A phenylalanine on a β-strand of the Anaerolineaceae archease presents its aromatic ring to the antibody Fv considered here. The site around it consists of strands bearing polar and charged side chains, with a largely acidic helical patch alongside.

Target sequence: MNAKQGFREIDHTADAALRIWGETLPLLFQQAALGLYALAGVRTQAGEVGSQFIHLQGKDAESLLVNFLSELLFILNEDKILCQIDRLEIHENSLTGKLKQEKVLQIQKEIKAVTYHRLKITHNGSYYQTDLVLDV

Starting Fv: VH: QVQLVQSGAEVRKPGASVKVSCKASGDTFSTSLISWVRQAPGQGLEWMGSIVPILDETAYAQKFQGRVTITADESTSTAYMELSSLRSEDTAIYYCARSIYIYGAPDSWGKGTLVTVSS VL: DIQMTQSPSTLSASIGDRVTITCRASEGIRNALAWYQQKPGKAPKLLIYKASSLHSGAPSRFSGSGSGTDFTLTISSLQPDDFATYYCQQGKGDPLTFGGGTKLEIK

This is the structural model for those sequences.
């Protein structure tokens, strides 16, 4: 197999969960964002409607991921905006990137929160991986 | 804690250009958002544009598009703002500012560079 | 562009007063709002980011509140050092825009 980055939904009894991986930490973060939007069933109107730079801090990689996804979820729910992130830099516990905004036409499933439940980013020598539990 | 040291005051005639430098201390320059904000005498604050050096990505206020160029040199931790086709209404103090907060809220500001445009 | 309207433009107050300054955005900006203090001849200083988060260099008598379109900066007990001009700034999207400022003067 050769899946250098990706995500997939995994079983959870009460909430939703994703398994996420990437060759680099920024790629894992980008896949987590795509997974979040896929789980929510987001459909957008084509075309960029805005942009802005993002800069985030965390105590560790796990908290940085939760902060990042929680911000994306907040924007999604409040503004009905999907953020495309094609360039992302992570150095220590800081994240910087540029958000390209698309207007959301439909959200099929409400995601209430990004959780820390059993969140552990590990590296297996080839790629980073984590499971992510989302409160739905 | 970062300090932002700006180049000195400039006097220019209308139609000329000016380039202001902003040197950052510390080791977060490359990943920081560096913004340029101006303030005309007796006026409020006006964002001109920003750069994230490591991304080499800029954003400009549309009012200045085509007249402003913002660049960064990571090796010297220095940002530059060049404003061309100067007019008398471009007379202002030009600030550089650094942000590490999500929505581009500057937490450190240079002391400002006065640019005077007069005939 | 997102316009930021501050009120009042000038405010007179006495030491010890509770002071409130408001800022309204022309569209919803969630919590993407910052407050700055500026004294004559000096660069602005950050007081509040994300609408209500106190910047580590700002005195605890400053607080921010609001979300969406309406935001408030409050000084709980005015001190002599607080006479300055205050600006709000939205960070939802480019161009980043500032309010017109509120000048706080001693009564």
């Amino acid at each position: 197999m050769n899946a250098k980055q990706g995500f997939r939904e995994i079983d959870h009894t009460a909430d939703a969960a994703l398994r996420i991986w990437g060759e680099t930490l920024p790629l894992l973060f980008q896949q987590a964002a795509l997974g979040l939007y896929a789980l929510a069933g987001v459909r957008t109107q084509a075309g960029e409607v805005g942009s802005q730079f993002i800069h985030l801090q965390g105590k560790d990689a796990e908290s940085l991921l939760v902060n990042f996804l929680s911000e994306l979820l907040f924007i999604l729910n409040e503004d009905k905006i999907l953020c495309q992130i094609d360039r992302l830099e992570i150095h220590e516990n800081s994240l910087t990137g540029k958000l390209k905004q698309e207007k959301v036409l439909q959200i099929q499933k409400e995601i209430k929160a990004v959780t820390y439940h059993r969140l552990k980013i590990t590296h297996n020598g080839s790629y980073y991986q984590t499971d992510l539990v989302l409160d739905v | 804690q970062v300090q932002l040291v700006q180049s000195g005051a400039e006097v220019r005639k209308p139609g000329a250009s000016v380039k202001v430098s902003c040197k950052a201390s510390g080791d977060t320059f490359s990943t920081s958002l560096i913004s340029w904000v101006r303030q005309a005498p007796g006026q409020g604050l006006e964002w001109m544009g920003s750069i994230v050096p490591i991304l080499d990505e800029t954003a400009y206020a549309q009012k200045f598009q085509g007249r402003v160029t913002i660049t960064a040199d990571e090796s010297t931790s220095t940002a530059y703002m060049e404003l061309s086709s100067l007019r008398s209404e471009d007379t202002a103090i030009y600030y550089c500012a650094r942000s590490i907060y999500i929505y581009g809220a500057p937490d450190s500001w240079g002391k400002g560079t006065l640019v005077t445009v007069s005939s | 562009d997102i316009q930021m309207t501050q009120s009042p433009s000038t405010l007179s107050a006495s030491i010890g007063d509770r002071v409130t300054i408001t800022c309204r955005a022309s569209e919803g900006i969630r919590n993407a709002l910052a407050w700055y203090q500026q004294k004559p001849g000096k660069a602005p200083k950050l007081l509040i980011y994300k609408a209500s988060s106190l910047h580590s260099g700002a005195p605890s008598r400053f607080s921010g509140s609001g979300s969406g379109t309406d935001f408030t900066l409050t000084i709980s007990s005015l001190q002599p050092d607080d006479f300055a001009t205050y600006y709000c700034q939205q960070g939802k999207g480019d161009p980043l825009t500032f309010g017109g400022g509120t000048k706080l003067e001693i009564k």

Every structure and change in binding described here is a computational prediction, not an observation. Numbering runs sequentially along each chain; antibody residues are marked VH or VL, and unmarked residues belong to the target.

At the outset, VH L33, V52, L55 and E57 surround that ring, F53. VH CDR3 reaches H55 and E71, while VL R30 and K92 form salt bridges with D79. Each design is built from, and compared with, the incumbent, the best design up to that point.

Mutating I to V at position 54 and L to I at position 55 of VH, with G to D at position 93 of VL, is predicted to weaken binding greatly. In the incumbent, VH I54 rests against E89 and H91, and VH L55 against F53, R87 and G97, while VL G93 grazes S51 and Q52. The mutant cannot be placed reliably on the target, so its contacts are unknown and the starting Fv is kept.

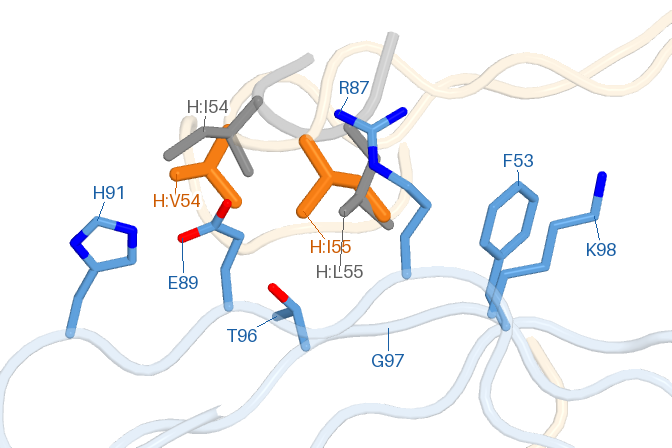
The VH mutations at positions 54 and 55 near F53, R87, E89 and H91, with old side chains gray, new ones orange and target residues blue. Here and below, any dashes link polar atoms that lie close in one sampled model; some don't hold up in repeat predictions, and the text doesn't count them.

The next design carries L to Y at position 33 and I to L at position 54 of VH, and K to R at position 92 of VL; predicted binding is sharply diminished. No dependable complex emerges. Arginine keeps the charge that pairs with D79, so crowding of F53 by tyrosine, or a poorer fit of leucine against E89 and H91, seems a likelier cause.

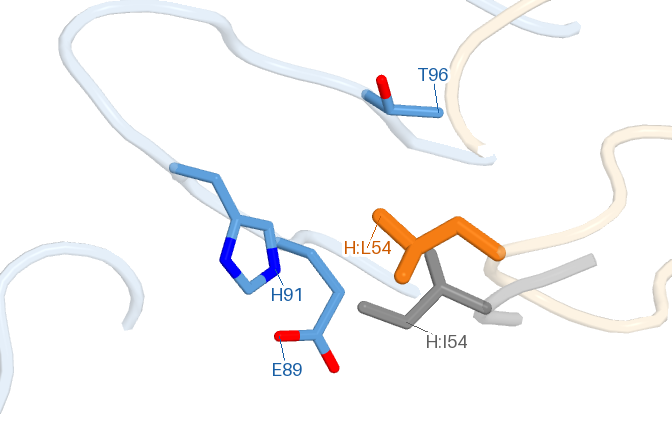
I to L at VH position 54, beside E89, H91 and T96.

With I to V at position 102 of VH and G to Y at position 93 of VL, the incumbent is expected to remain much the better binder. VH I102 lies against I54, L56 and E71, and its backbone hydrogen-bonds to that of H55. Valine offers less nonpolar surface and tyrosine adds bulk near S51, but the mutant's uncertain placement leaves both explanations untested.

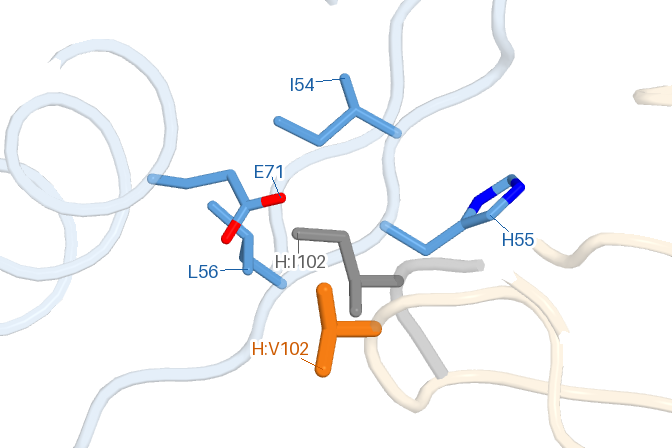
I to V at VH position 102, with I54, H55, L56 and E71.

The design combining A to I at position 59 of VH with G to A at position 93 of VL is modelled as a severely compromised binder, without a settled binding mode. The original residues only brush the target, at F53 and at S51 and Q52 respectively. Either may need to stay small, and glycine may also permit a backbone conformation that other residues resist.

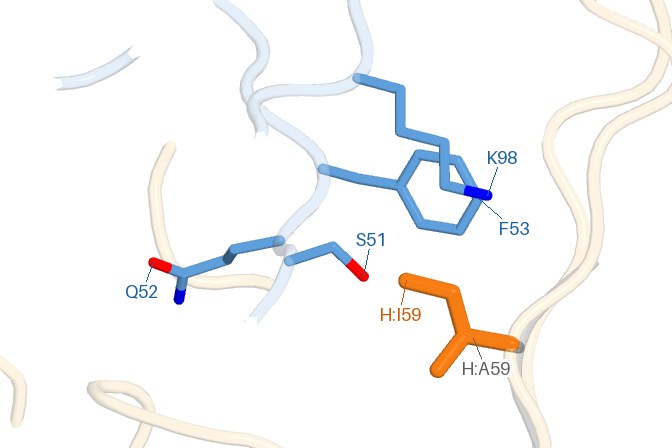
A to I at VH position 59, near S51, F53 and K98.

Changing I to R at position 100 and Y to S at position 103 of VH greatly weakens predicted binding. VH I100 contacts H55 and hydrogen-bonds to it through the backbone, while VH Y103 leans on E71 and hydrogen-bonds to it. The mutant has no credible docked structure, so the two mutations cannot be disentangled here.

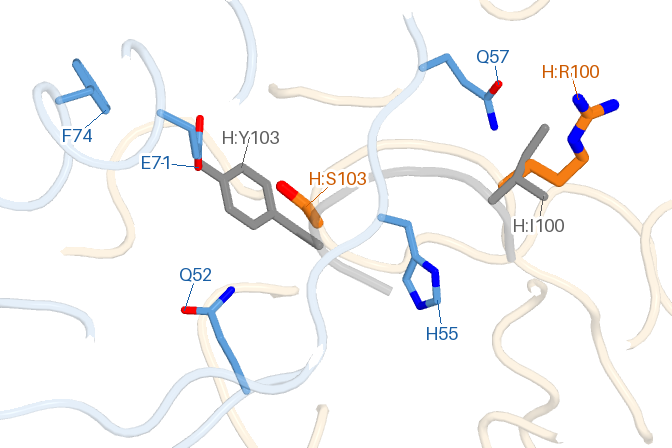
The VH mutations at positions 100 and 103, with H55, E71 and F74.

Another design takes I to K at position 54, E to D at position 57 and I to L at position 102, all in VH; computed binding falls steeply. Lysine puts a charge where isoleucine meets E89 and H91, and aspartate shortens a side chain lying against F53. These may matter more than the conservative exchange beside L56, though no trustworthy complex is available to check.

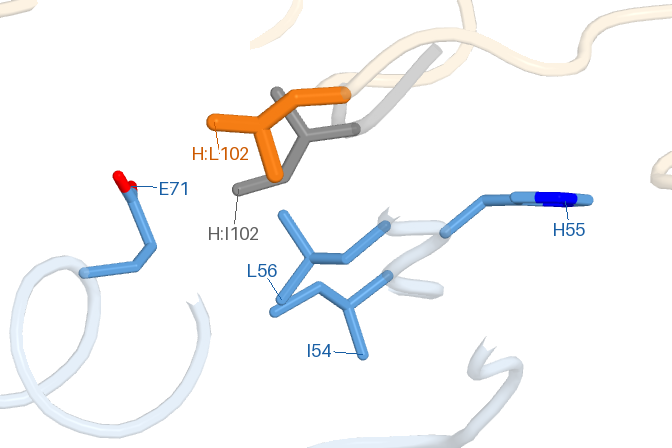
I to L at VH position 102, among I54, H55, L56 and E71.

If V to W at position 52 and E to V at position 57 of VH go ahead, the incumbent is predicted to stay far superior. Both original residues touch F53, and the mutant finds no well-defined position. Tryptophan plausibly overfills the space around the ring, while valine removes a charge suited to nearby R87 and K98.

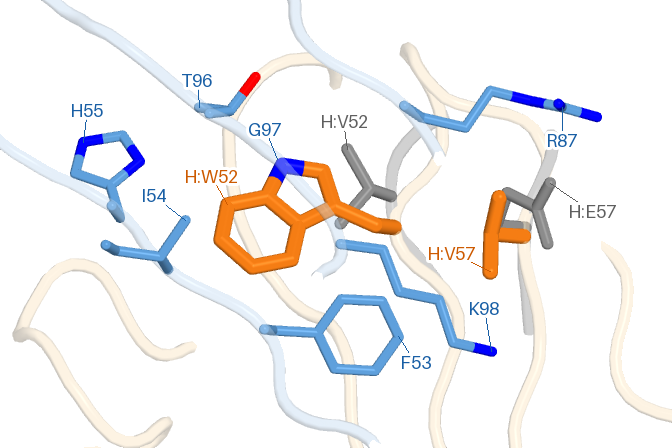
The VH mutations at positions 52 and 57, with F53, R87 and K98.

The design with L to I at position 55 of VH and D to N at position 94 of VL is modelled as a greatly improved binder, and becomes the incumbent. VH I55 keeps the backbone hydrogen bond to R87 and the contacts with R87 and G97, trading F53 for E89. VL N94 retains the backbone pairing with S51 and adds a further hydrogen bond and close contact there, as befits an amide that can both donate and accept.

Elsewhere, VH A59 meets F53 and the backbone of VL K92 bonds to Q101, while contacts with H91 and a hydrogen bond to Q52 lapse. Neither mutation can be credited alone, but VH I55 was also in the first design, whose decline now points toward its companions.

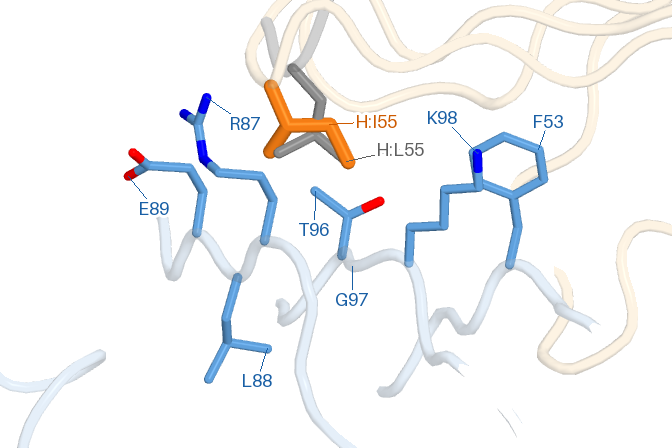
L to I at VH position 55, with F53, R87, E89 and G97.

Mutating T to S at position 28, I to L at position 102 and P to M at position 106 of VH is predicted to strengthen binding, and all three are carried forward. VH L102 still lies against L56 and E71 but loses the backbone hydrogen bond with H55, and the other two positions make no lasting contact before or after. The contacts do not explain the gain.

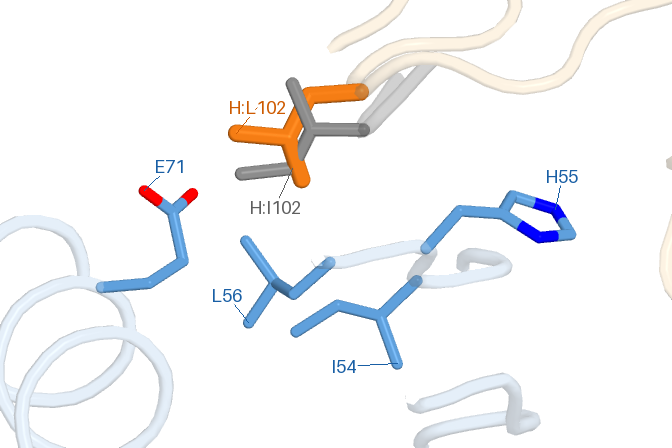
I to L at VH position 102, alongside H55, L56 and E71.

A further design has I to R at position 100 and Y to S at position 103 of VH, with A to L at position 32 of VL; predicted binding is much diminished. None of the new side chains engages the target, so the light touch of VH I100 on H55 and the bond from VH Y103 to E71 disappear. Although VH L102 gains I54, VL loses contacts with F74, I75 and Q101.

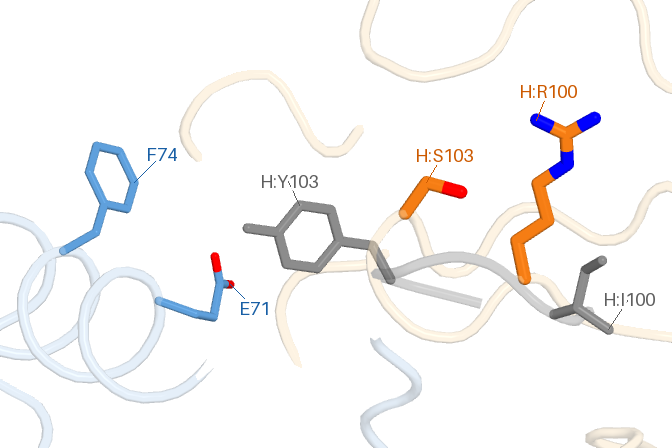
The VH mutations at positions 100 and 103, near E71 and F74.

With S to T at position 99, I to R at position 100 and Y to S at position 103 of VH, the incumbent is expected to remain the better binder by a wide margin. The same contacts with H55 and E71 vanish, VH T99 adds none, and VH L102 parts from L56, suggesting a disturbed CDR3 loop.

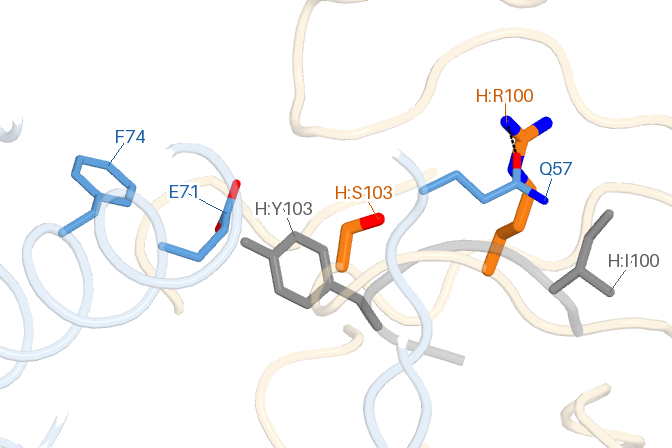
The VH mutations at positions 100 and 103, with Q57, E71 and F74.

The design joining S to T at position 99 and Y to S at position 103 of VH to A to L at position 32 of VL is modelled as an improved binder, and replaces the incumbent. No new side chain holds the target, and the hydrogen bond to E71 is gone. The benefit appears indirect: VH T31 gains H55, and VH I54 and I55 gain T96, although contacts with L56 and I75 and the salt bridge from VH E57 to K98 are lost.

This design differs from each of the previous two by keeping VH I100 and making one other mutation. Arginine at that position is therefore the likeliest cause of their decline, perhaps because its long, charged side chain unsettles the loop.

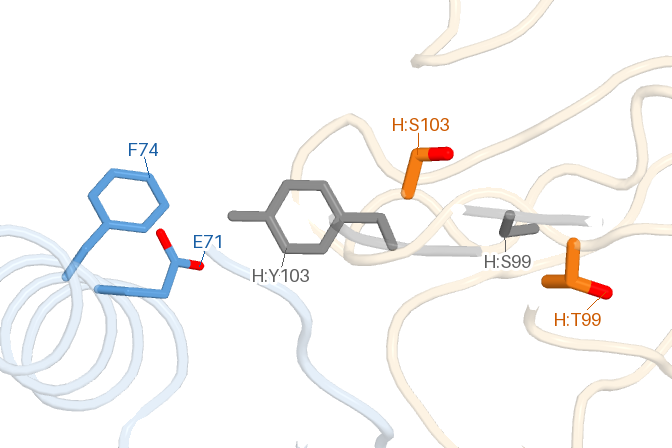
The VH mutations at positions 99 and 103, with E71 and F74.

Changing L to D at position 33 and Y to Q at position 101 of VH greatly weakens predicted binding. VH Y101 spans F53, I54 and H55, whereas glutamine reaches only H55. VH D33 still touches F53, but a carboxylate is a poor partner for a nonpolar ring. Both mutations probably erode the hydrophobic centre of the interface.

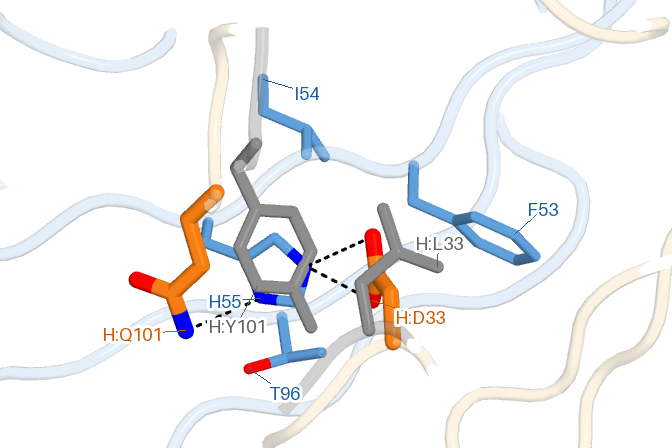
The VH mutations at positions 33 and 101, around F53, I54 and H55.

The next design bears Y to L at position 101 of VH and N to P at position 94 of VL; computed binding drops markedly. Its placement is unresolved. Leucine lacks the broad ring that covers F53 to H55, and proline has neither a backbone NH nor a polar side chain to offer S51.

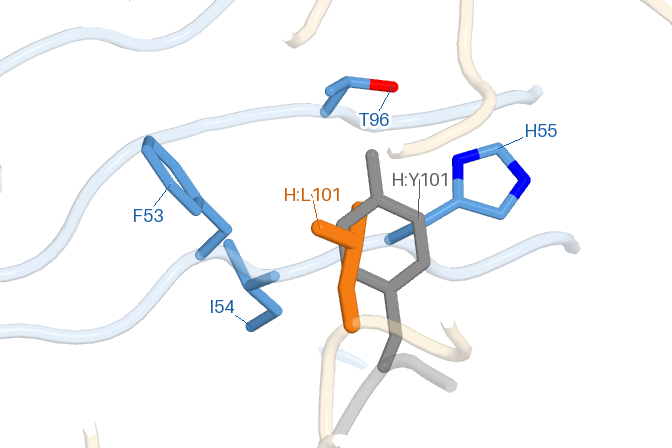
Y to L at VH position 101, beside F53, I54 and H55.

If V to Y at position 52 of VH is combined with G to N at position 93 and N to Y at position 94 of VL, the incumbent is predicted to stay far ahead. No reliable complex forms in the model. All three mutations add bulk, one against F53 and two where VL CDR3 runs beside S51, so crowding is a reasonable inference.

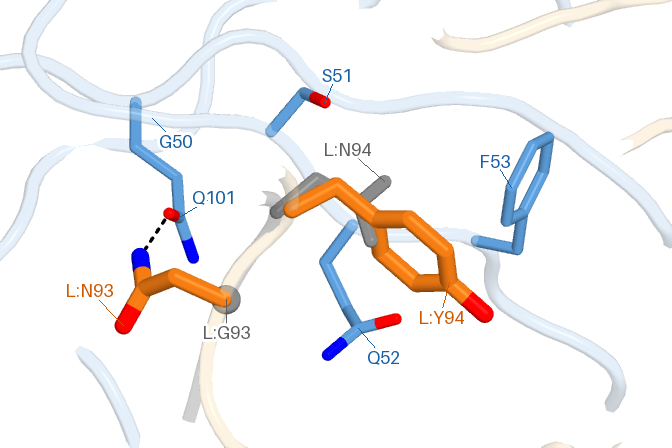
The VL mutations at positions 93 and 94, with S51, Q52 and Q101.

The design with Y to S at position 101 and L to K at position 102 of VH is modelled as a badly compromised binder. Serine keeps F53 but relinquishes I54 and H55. Lysine might be expected to pair with E71, yet it makes no sustained contact, losing even the one that leucine has there.

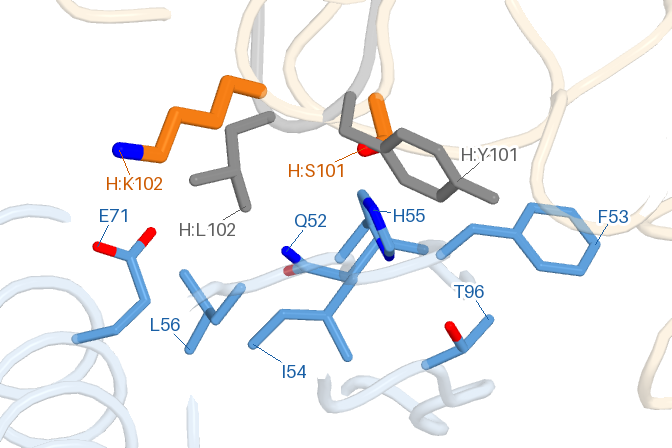
The VH mutations at positions 101 and 102, with F53, I54, H55 and E71.

Mutating L to W at position 33, V to F at position 52 and L to R at position 102 of VH is predicted to weaken binding severely, and leaves the mode of binding uncertain. Two large rings probably compete for the space beside F53 that aliphatic residues fill, and any attraction between arginine and E71 fails to compensate.

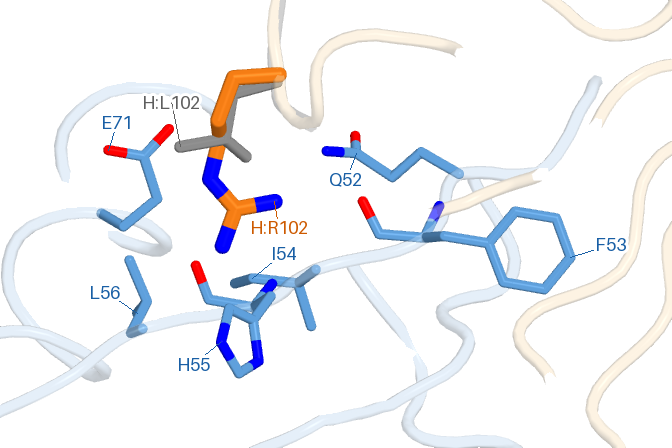
L to R at VH position 102, laid onto the earlier design's pose, near H55, L56 and E71.

The best design overall is thus the twelfth, with a confidently modelled interface and far stronger predicted binding than the starting Fv. It carries S28, I55, T99, L102, S103 and M106 in VH, and L32 and N94 in VL.

Its sequence is: VH: QVQLVQSGAEVRKPGASVKVSCKASGDSFSTSLISWVRQAPGQGLEWMGSIVPIIDETAYAQKFQGRVTITADESTSTAYMELSSLRSEDTAIYYCARTIYLSGAMDSWGKGTLVTVSS VL: DIQMTQSPSTLSASIGDRVTITCRASEGIRNLLAWYQQKPGKAPKLLIYKASSLHSGAPSRFSGSGSGTDFTLTISSLQPDDFATYYCQQGKGNPLTFGGGTKLEIK

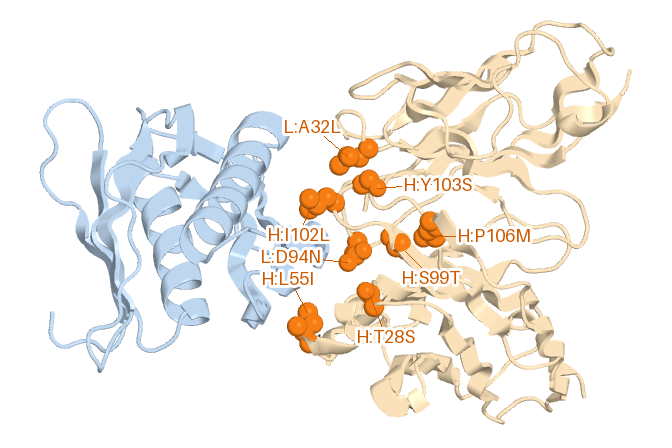
The whole final complex, with the target pale blue, the Fv pale orange and side chains that differ from the start as orange spheres.

Because mutations always came in groups, the preferences at single positions remain inferences. The predictions favor enclosing F53 with modest nonpolar side chains at VH L33, V52 and A59, and with the aromatic VH Y101, which extends across I54 and H55. They favor isoleucine at VH positions 54 and 55, against the strands carrying R87, E89, H91 and T96, and leucine at VH position 102 beside E71. The polar anchors are VL N94 at S51, VL R30 at D79, VH E57 at R87 (despite the like charge of D86 nearby), and backbone hydrogen bonds to R87, K98 and Q101. The hydrogen bond from VH position 103 to E71 appears dispensable.

The predictions disfavor aromatic bulk at VH positions 33 and 52, a carboxylate against F53, and positive charge at VH positions 54, 100 and 102, even where an acidic target residue lies close. They also argue against giving up VH Y101 or VL G93, and against proline or tyrosine in place of the amide of VL N94.